# A nanobody against an archaeal HEPN domain-containing protein

An asparagine near the end of a target helix stood at the centre of this site, where the nanobody's CDR1 and CDR2 loops met. The target was a HEPN domain-containing protein from Archaea. All structures were modelled, and the effects on binding were estimates that no experiment had tested.

Target sequence: MDIEECYSKGFIRKTSIDKELMKSLVKMSESKIIAINSAKIDEITISAYVSMAYDALREILEAICIGKGYKVTSHQCIGELLKTITLNFEYVEFDRMRYIRNGINYYGKEIDLEQGKELLQKILALRVKIKERELKN

Starting nanobody: QVQLQESGGGLVQPGGSLRLSCAASGSISSLARMGWYRQPPGKQREWVATIFRNDIAVYADSVKGRFAISRDNAKNTVYLQMNDLKPEDTAVYYCNASDLLSSSWGQGTQVTVSS

Backbone model:
């Protein structure tokens, strides 16, 4: 789904800036990070925590979209929008993370523990990098 | 809110090493994360590294493979081991501690990489 289709299907809408919603999304994202940091991560739990880390990243990205005046209701369209309106957005990295998370959540795909730990670290690093770059406060 | 004090900065030649320390005035074991940031001359402060409560460490691309963040909960101290230093690593380095509601910053320590 490209950016034009995202608009035509109503997944991206121009909105007023809602700073309260931005703060709420950042707080929700931080809560997930706290949960991950307290976690026992093993072969049984890795897929759940990868999915949670992805959601924490997505909440940061959604907050960024809102701060730029956009409401986005599709994860794919968040990536398409940010690729369009920001320079050097890590689109390929994010889109791969979204693909893997969808495999876990919708197709029951299991992730190898070592691969899952590597992916988890990549998601956490990307989240901090983008948050610090775009949401300085 | 904890108070943070950085130390270990200084002048070093390219290719050299330094170890920064960040001493906290209280327990760091309950903090969600601690990290290092730097402000190069004439530039905005930028993220360097983060260590989480479960000891997962993440790094900015520019320092990955050269820097290592660690912590000692018994000493309430976070470290940044900096190896293979380059002139572009010249900056004031700040320690940061964060939880859900707040963050605390140190006063900074100067690192200068110059021949």
């Amino acid at each position: 789904m490209d950016i034009e289709e995202c608009y035509s299907k109503g997944f991206i809408r121009k909105t007023s800036i809602d700073k309260e919603l931005m703060k709420s999304l950042v707080k929700m994202s931080e809560s997930k990070i706290i949960a991950i940091n307290s976690a026992k991560i093993d072969e049984i739990t890795i897929s759940a925590y990868v999915s949670m880390a992805y959601d924490a990243l997505r909440e940061i990205l959604e907050a960024i979209c809102i701060g730029k005046g956009y409401k986005v209701t599709s994860h794919q369209c968040i990536g398409e929008l940010l690729k369009t309106i920001t320079l050097n957005f890590e689109y390929v990295e994010f889109d791969r993370m979204r693909y893997i998370r969808n495999g876990i959540n919708y197709y029951g795909k299991e992730i190898d523990l070592e691969q899952g730990k590597e992916l988890l670290q990549k998601i956490l690093a990307l989240r901090v990098k983008i948050k610090e770059r775009e949401l300085k406060n | 809110q904890v108070q943070l004090q950085e130390s270990g900065g200084g002048l070093v030649q390219p290719g050299g090493s330094l170890r920064l320390s960040c001493a906290a005035s209280g327990s760091i074991s309950s903090l969600a994360r601690m990290g290092w940031y730097r402000q190069p001359p004439g530039k905005q402060r930028e993220w360097v590294a983060t260590i989480f409560r479960n000891d997962i460490a993440v790094y900015a691309d520019s320092v990955k493979g050269r820097f290592a963040i660690s912590r000692d909960n018994a000493k309430n101290t976070v470290y940044l081991q900096m190896n293979d230093l380059k002139p572009e690593d010249t900056a004031v380095y700040y320690c940061n501690a964060s939880d859900l509601l707040s963050s605390s910053w140190g006063q900074g320590t100067q690192v200068t990489v110059s021949s």

Numbering ran sequentially along each chain, without an antibody scheme. Every replacement was made in the binder, on the best design so far, called the current lead.

## CDR1 and the helix bearing target Asn37

The first step changed arginine 33 to serine. The arginine had formed a salt bridge with target Glu30, while lying near the like-charged target Lys131. Predicted affinity fell, and the starting design was kept. Ser33 only grazed target Asn37, suggesting that the salt bridge was worth more than any relief from repulsion.

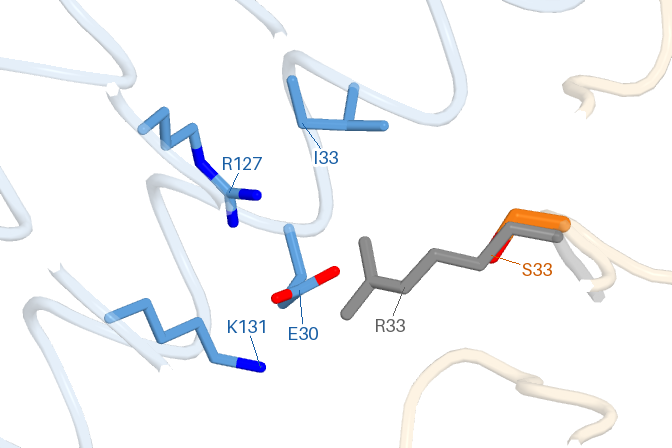
Arginine 33 to serine, with the old side chain gray, the new one orange, and target Glu30, Ile33, Arg127 and Lys131 blue. Throughout, dashed lines are the polar contacts of just the one model drawn; a bond that most other predictions lack is treated as absent in the text.

The next step combined alanine 32 to leucine with isoleucine 56 to aspartate, in CDR2. The Ala32 backbone had hydrogen-bonded to target Asn37, and Ile56 had rested against target Gln121. The modelled interaction suffered badly. No reliable complex emerged, and this step alone could not separate the two replacements.

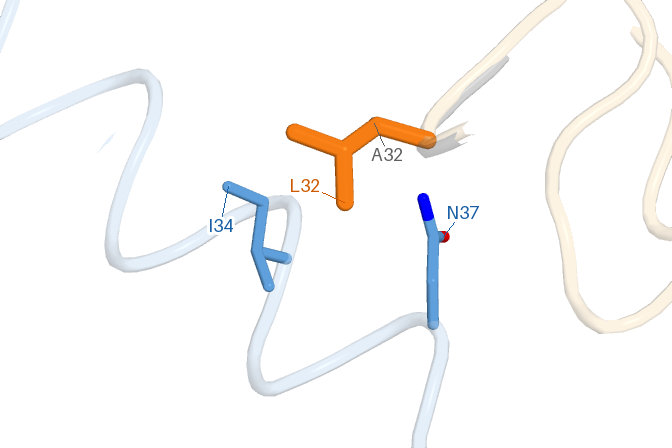
Alanine 32 to leucine, overlaid on the earlier pose beside target Ile34 and Asn37.

Alanine 32 to leucine was then tried alone, again at the backbone contact with target Asn37. Relative to the current lead, predicted binding deteriorated sharply. The binder again had no dependable placement, so leucine was sufficient for the damage, perhaps by crowding the loop's approach to the helix.

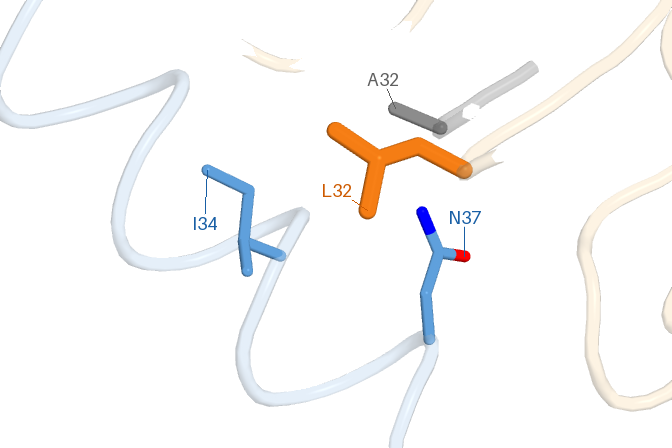
Alanine 32 to leucine, with target Ile34 and Asn37.

## CDR2 and its neighbours across the two helices

Phenylalanine 52 to tryptophan enlarged a CDR2 ring that lay against target Ile33, Asn37 and Leu124. Computed affinity dropped. Tryptophan kept those partners and reached target Val128, and binder Asn54 gained a hydrogen bond to the target Asn37 backbone. However, binder Ile56 lost target Gln121, so the larger ring may have displaced the loop.

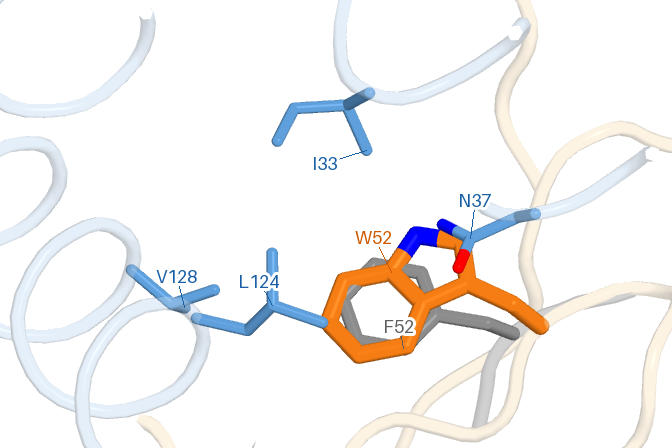
Phenylalanine 52 to tryptophan, among target Ile33, Asn37, Leu124 and Val128.

Isoleucine 56 to leucine came together with alanine 57 to isoleucine. Ile56 had leaned on target Gln121, which Ala57 scarcely reached. The predicted interaction benefited greatly, and this variant became the current lead, carrying both replacements forward. Leu56 still met Gln121, and the Ile57 backbone now hydrogen-bonded to it.

Elsewhere, binder Asn54 gained a hydrogen bond to the target Ala39 backbone, binder Gln44 met target Lys136, and binder Arg33 was no longer near target Lys131. The framework lost its Tyr37 hydrogen bond to target Glu132 and its Asp61 salt bridge to target Lys129. The binder seemed to have reseated itself, though neither replacement could be credited alone.

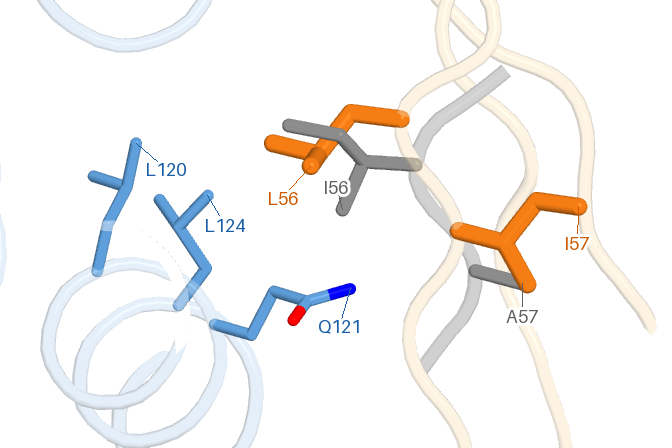
Isoleucine 56 to leucine and alanine 57 to isoleucine, with target Leu120, Gln121 and Leu124.

Arginine 33 to serine was repeated on this lead, where the arginine paired with target Glu30, touched target Ile33 and lay near target Arg127. Predicted binding deteriorated severely. Serine made no lasting contact, probably lacking both the reach and the charge this position needed.

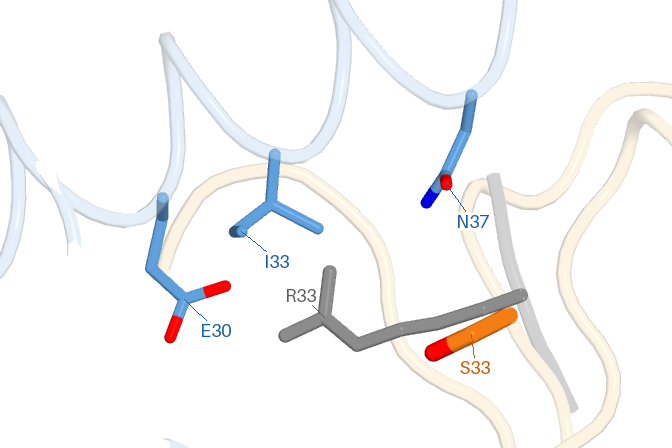
Arginine 33 to serine, with target Glu30, Ile33 and Asn37.

Leucine 56 to phenylalanine altered the side chain resting on target Gln121. Expected affinity fell. The ring touched target Leu120 and Leu124 as well as Gln121, so the contacts did not explain the loss.

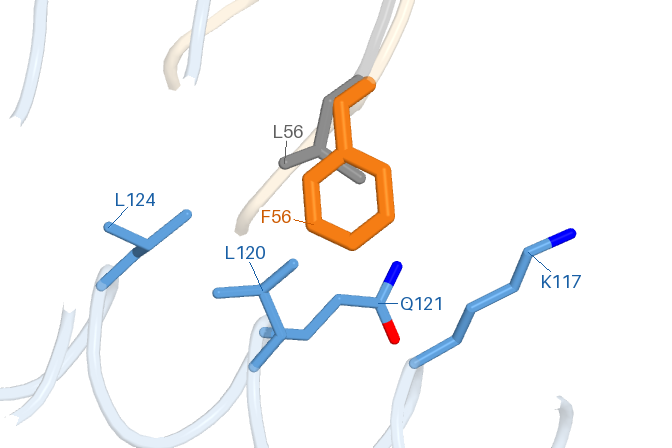
Leucine 56 to phenylalanine, beside target Lys117, Leu120, Gln121 and Leu124.

Asparagine 54 to phenylalanine replaced a residue that hydrogen-bonded to the backbone of target Ile36 and Ala39 and lay against target Asn37, bonding to it main chain to main chain. The modelled interaction suffered. The ring settled on target Ser38, Ala39 and Lys40, and a backbone bond to Asn37 passed from binder Ala32 to Arg53. Nonpolar contact apparently could not substitute for an amide that satisfied exposed backbone at the helix end.

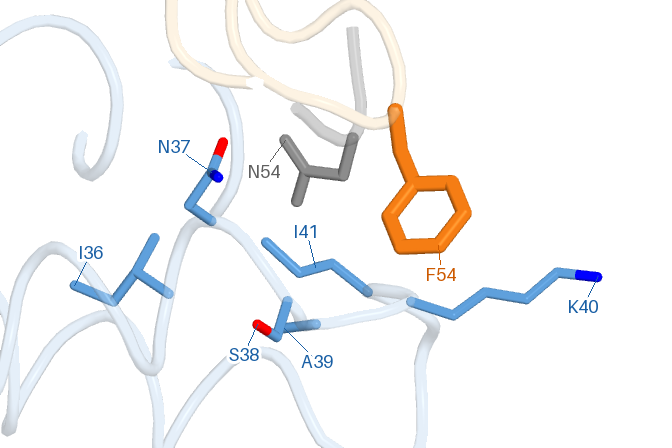
Asparagine 54 to phenylalanine, along target Ile36 through Ile41.

## CDR3, CDR2 and the patch around target Glu30

One step paired valine 58 to asparagine with leucine 100 to tyrosine. Val58 in CDR2 had contacted target Gln121 and Ala125, and Leu100 in CDR3 had covered target Glu30 and Ile34. Against the current lead, computed binding deteriorated greatly. The complex could not be placed with confidence; added polarity at 58, added bulk at 100, or both may have been responsible.

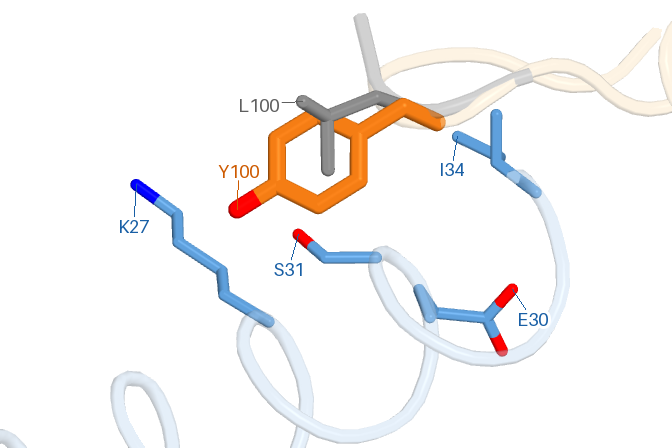
Leucine 100 to tyrosine, with target Lys27, Glu30, Ser31 and Ile34.

Phenylalanine 52 to arginine exchanged the ring lying against target Asn37 and Leu124 for a charged chain. Predicted affinity fell steeply. No trustworthy arrangement was found, plausibly because burying a charge beside a leucine was costly.

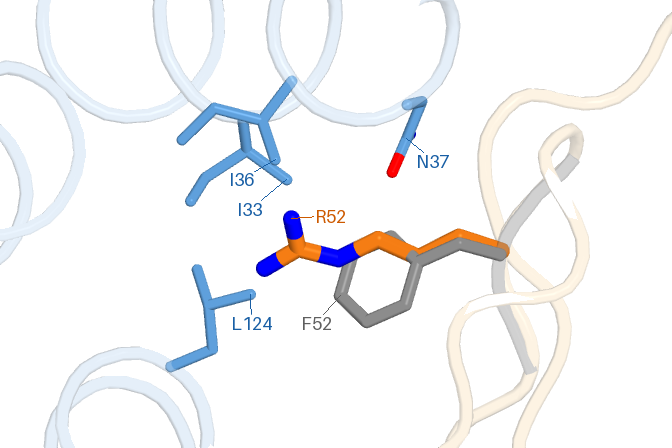
Phenylalanine 52 to arginine, overlaid on the earlier pose among target Ile33, Ile36, Asn37 and Leu124.

Arginine 33 to serine was next combined with leucine 100 to glycine. Both old residues had met target Glu30, with the arginine also touching target Ile33 and the leucine target Ile34. The computed interaction suffered heavily. Ser33 had no stable partner, and Gly100 only brushed Glu30 and Ile34. Serine alone had already caused a large loss, so glycine's share was unclear.

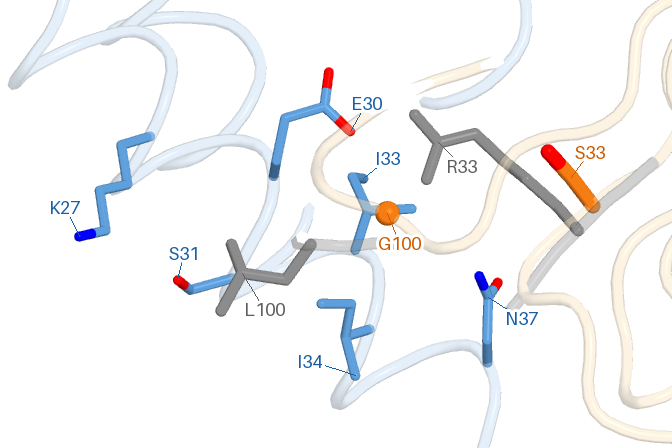
Leucine 100 to glycine and arginine 33 to serine, with target Lys27, Glu30, Ser31, Ile33, Ile34 and Asn37.

## The loops flanking target Asn37

Phenylalanine 52 to leucine accompanied asparagine 54 to serine. Phe52 had touched target Asn37 and Leu124, while Asn54 had bonded to the target backbone at Ile36, Asn37 and Ala39. Predicted binding deteriorated drastically, leaving no well-defined complex. The shorter side chains may have fallen short of their partners, but their effects were not separated.

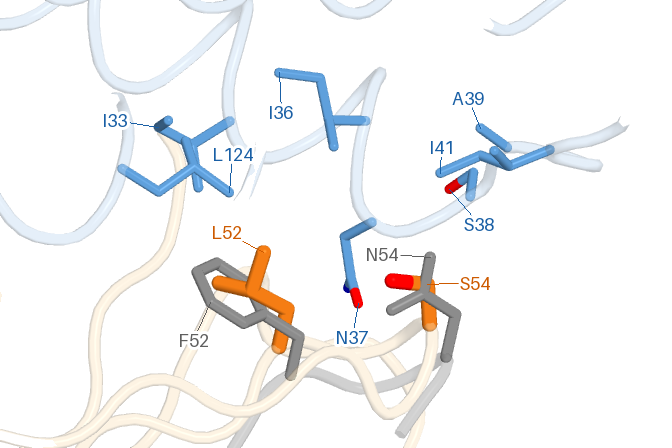
Asparagine 54 to serine and phenylalanine 52 to leucine, with target residues including Ile36, Asn37, Ala39 and Leu124.

Alanine 32 to asparagine was made with arginine 33 to serine, at the backbone bond to target Asn37 and the salt bridge to target Glu30. Modelled affinity fell. Asn32 kept the backbone bond, added a side-chain bond to Asn37 and touched target Ile34. Ser33 held no steady contact, and binder Asn54 lost its bond to target Ala39. The loss was milder than with serine alone on this lead, hinting that Asn32 partly compensated.

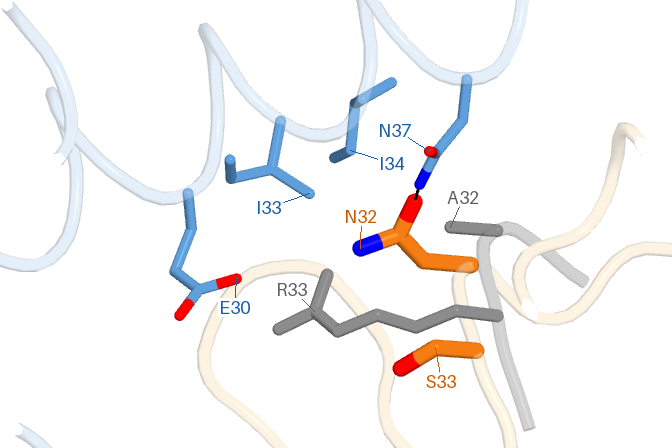
Alanine 32 to asparagine and arginine 33 to serine, with target Glu30, Ile33, Ile34 and Asn37.

## The CDR2 strand beside target Gln121

Leucine 56 to lysine put a charge on the residue that leaned on target Gln121. The predicted interaction suffered greatly. The binder's position became uncertain, possibly because lysine suited the nearby target leucines poorly.

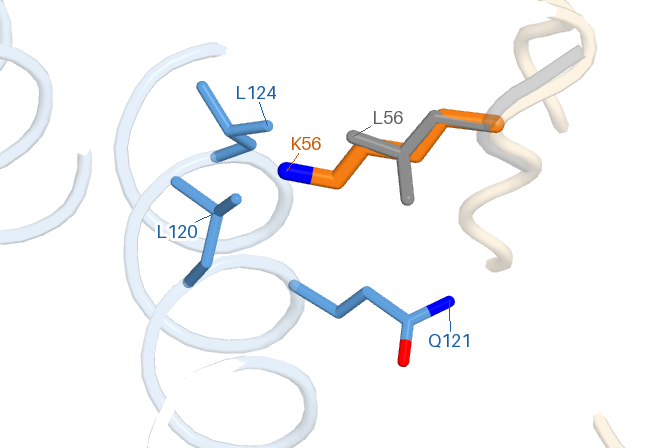
Leucine 56 to lysine, overlaid on the earlier pose beside target Leu120, Gln121 and Leu124.

Valine 58 to tyrosine enlarged the side chain facing target Gln121 and Ala125. Compared with the current lead, expected binding deteriorated sharply. No reliable complex formed in the model, and the ring was probably too large for the space against the helix.

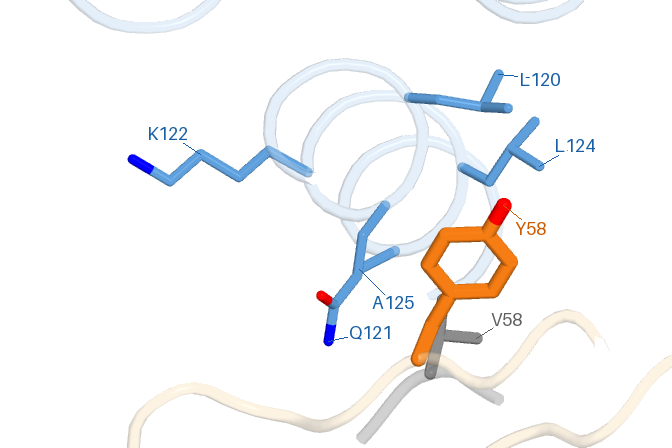
Valine 58 to tyrosine, with target Leu120, Gln121, Lys122, Leu124 and Ala125.

Isoleucine 57 to tyrosine changed a residue whose backbone bonded to target Gln121. Predicted affinity stayed about where it was, and the lead kept isoleucine. The bond persisted, presumably because it did not require a particular side chain. Binder Leu31 and Arg53 gained backbone bonds to target Asn37, while Ala32 lost its own and Asn54 no longer pressed against that residue. Binder Val58 also reached target Leu124.

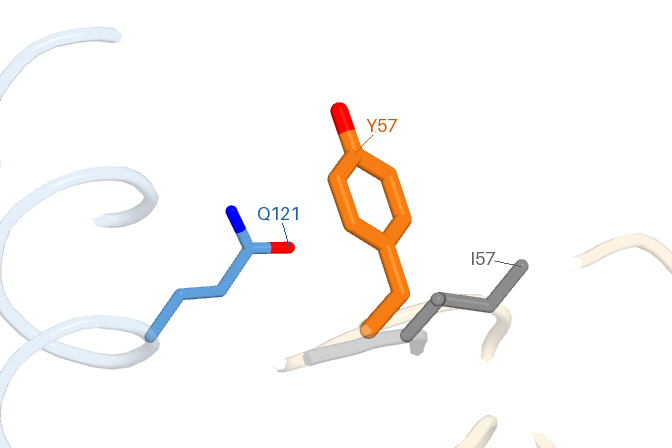
Isoleucine 57 to tyrosine, beside target Gln121.

## The CDR1 backbone

Alanine 32 to threonine placed a small, branched side chain at the backbone contact with target Asn37. The modelled interaction benefited, and the variant became the current lead. Thr32 itself hardly met Asn37, but binder Leu31 and Arg53 gained backbone bonds to it, and Leu31 settled against target Ile34. Threonine probably acted indirectly, by adjusting the loop.

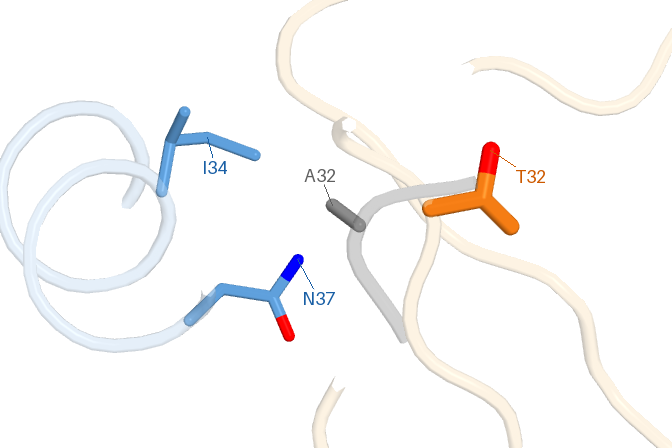
Alanine 32 to threonine, with target Ile34 and Asn37.

## The whole interface

The best design overall carried alanine 32 to threonine, isoleucine 56 to leucine and alanine 57 to isoleucine. It was predicted to bind far better than the start, with a confidently modelled interface.

Final nanobody: QVQLQESGGGLVQPGGSLRLSCAASGSISSLTRMGWYRQPPGKQREWVATIFRNDLIVYADSVKGRFAISRDNAKNTVYLQMNDLKPEDTAVYYCNASDLLSSSWGQGTQVTVSS

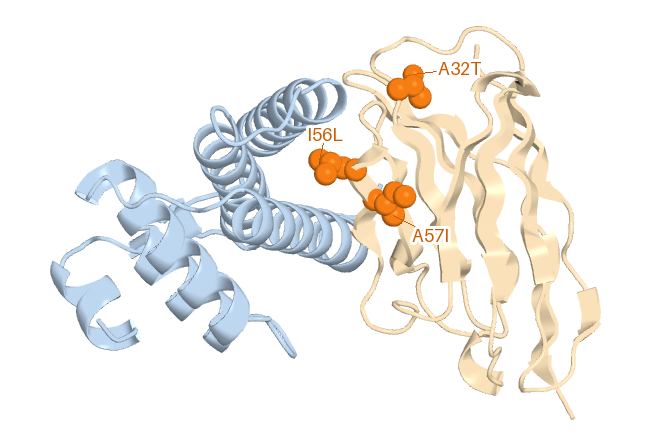
The final complex, with the target pale blue, the binder pale orange and the side chains that differed from the start as orange spheres.

The predictions favored a binder that surrounded target Asn37 with backbone hydrogen bonds, from Leu31, Arg53 and Asn54. They preferred a long, positive arginine at 33 for target Glu30, phenylalanine at 52 against target Leu124, and an asparagine amide at 54 for the helix end. Moderate aliphatic side chains suited 56 and 58, threonine suited 32, and 57 accepted isoleucine or tyrosine while its backbone held target Gln121. Binder Leu100 covered target Glu30 and Ser31 but was never replaced alone. In the untested framework, Trp47 lay on target Ala125, Val128 and Lys129, while Tyr37, Gln44 and Arg45 engaged target Glu132.

The predictions argued against serine at 33, leucine at 32, positive charge at 52 or 56, and bulkier aromatic side chains at 52, 54, 56 or 58, even where a ring touched more of the target.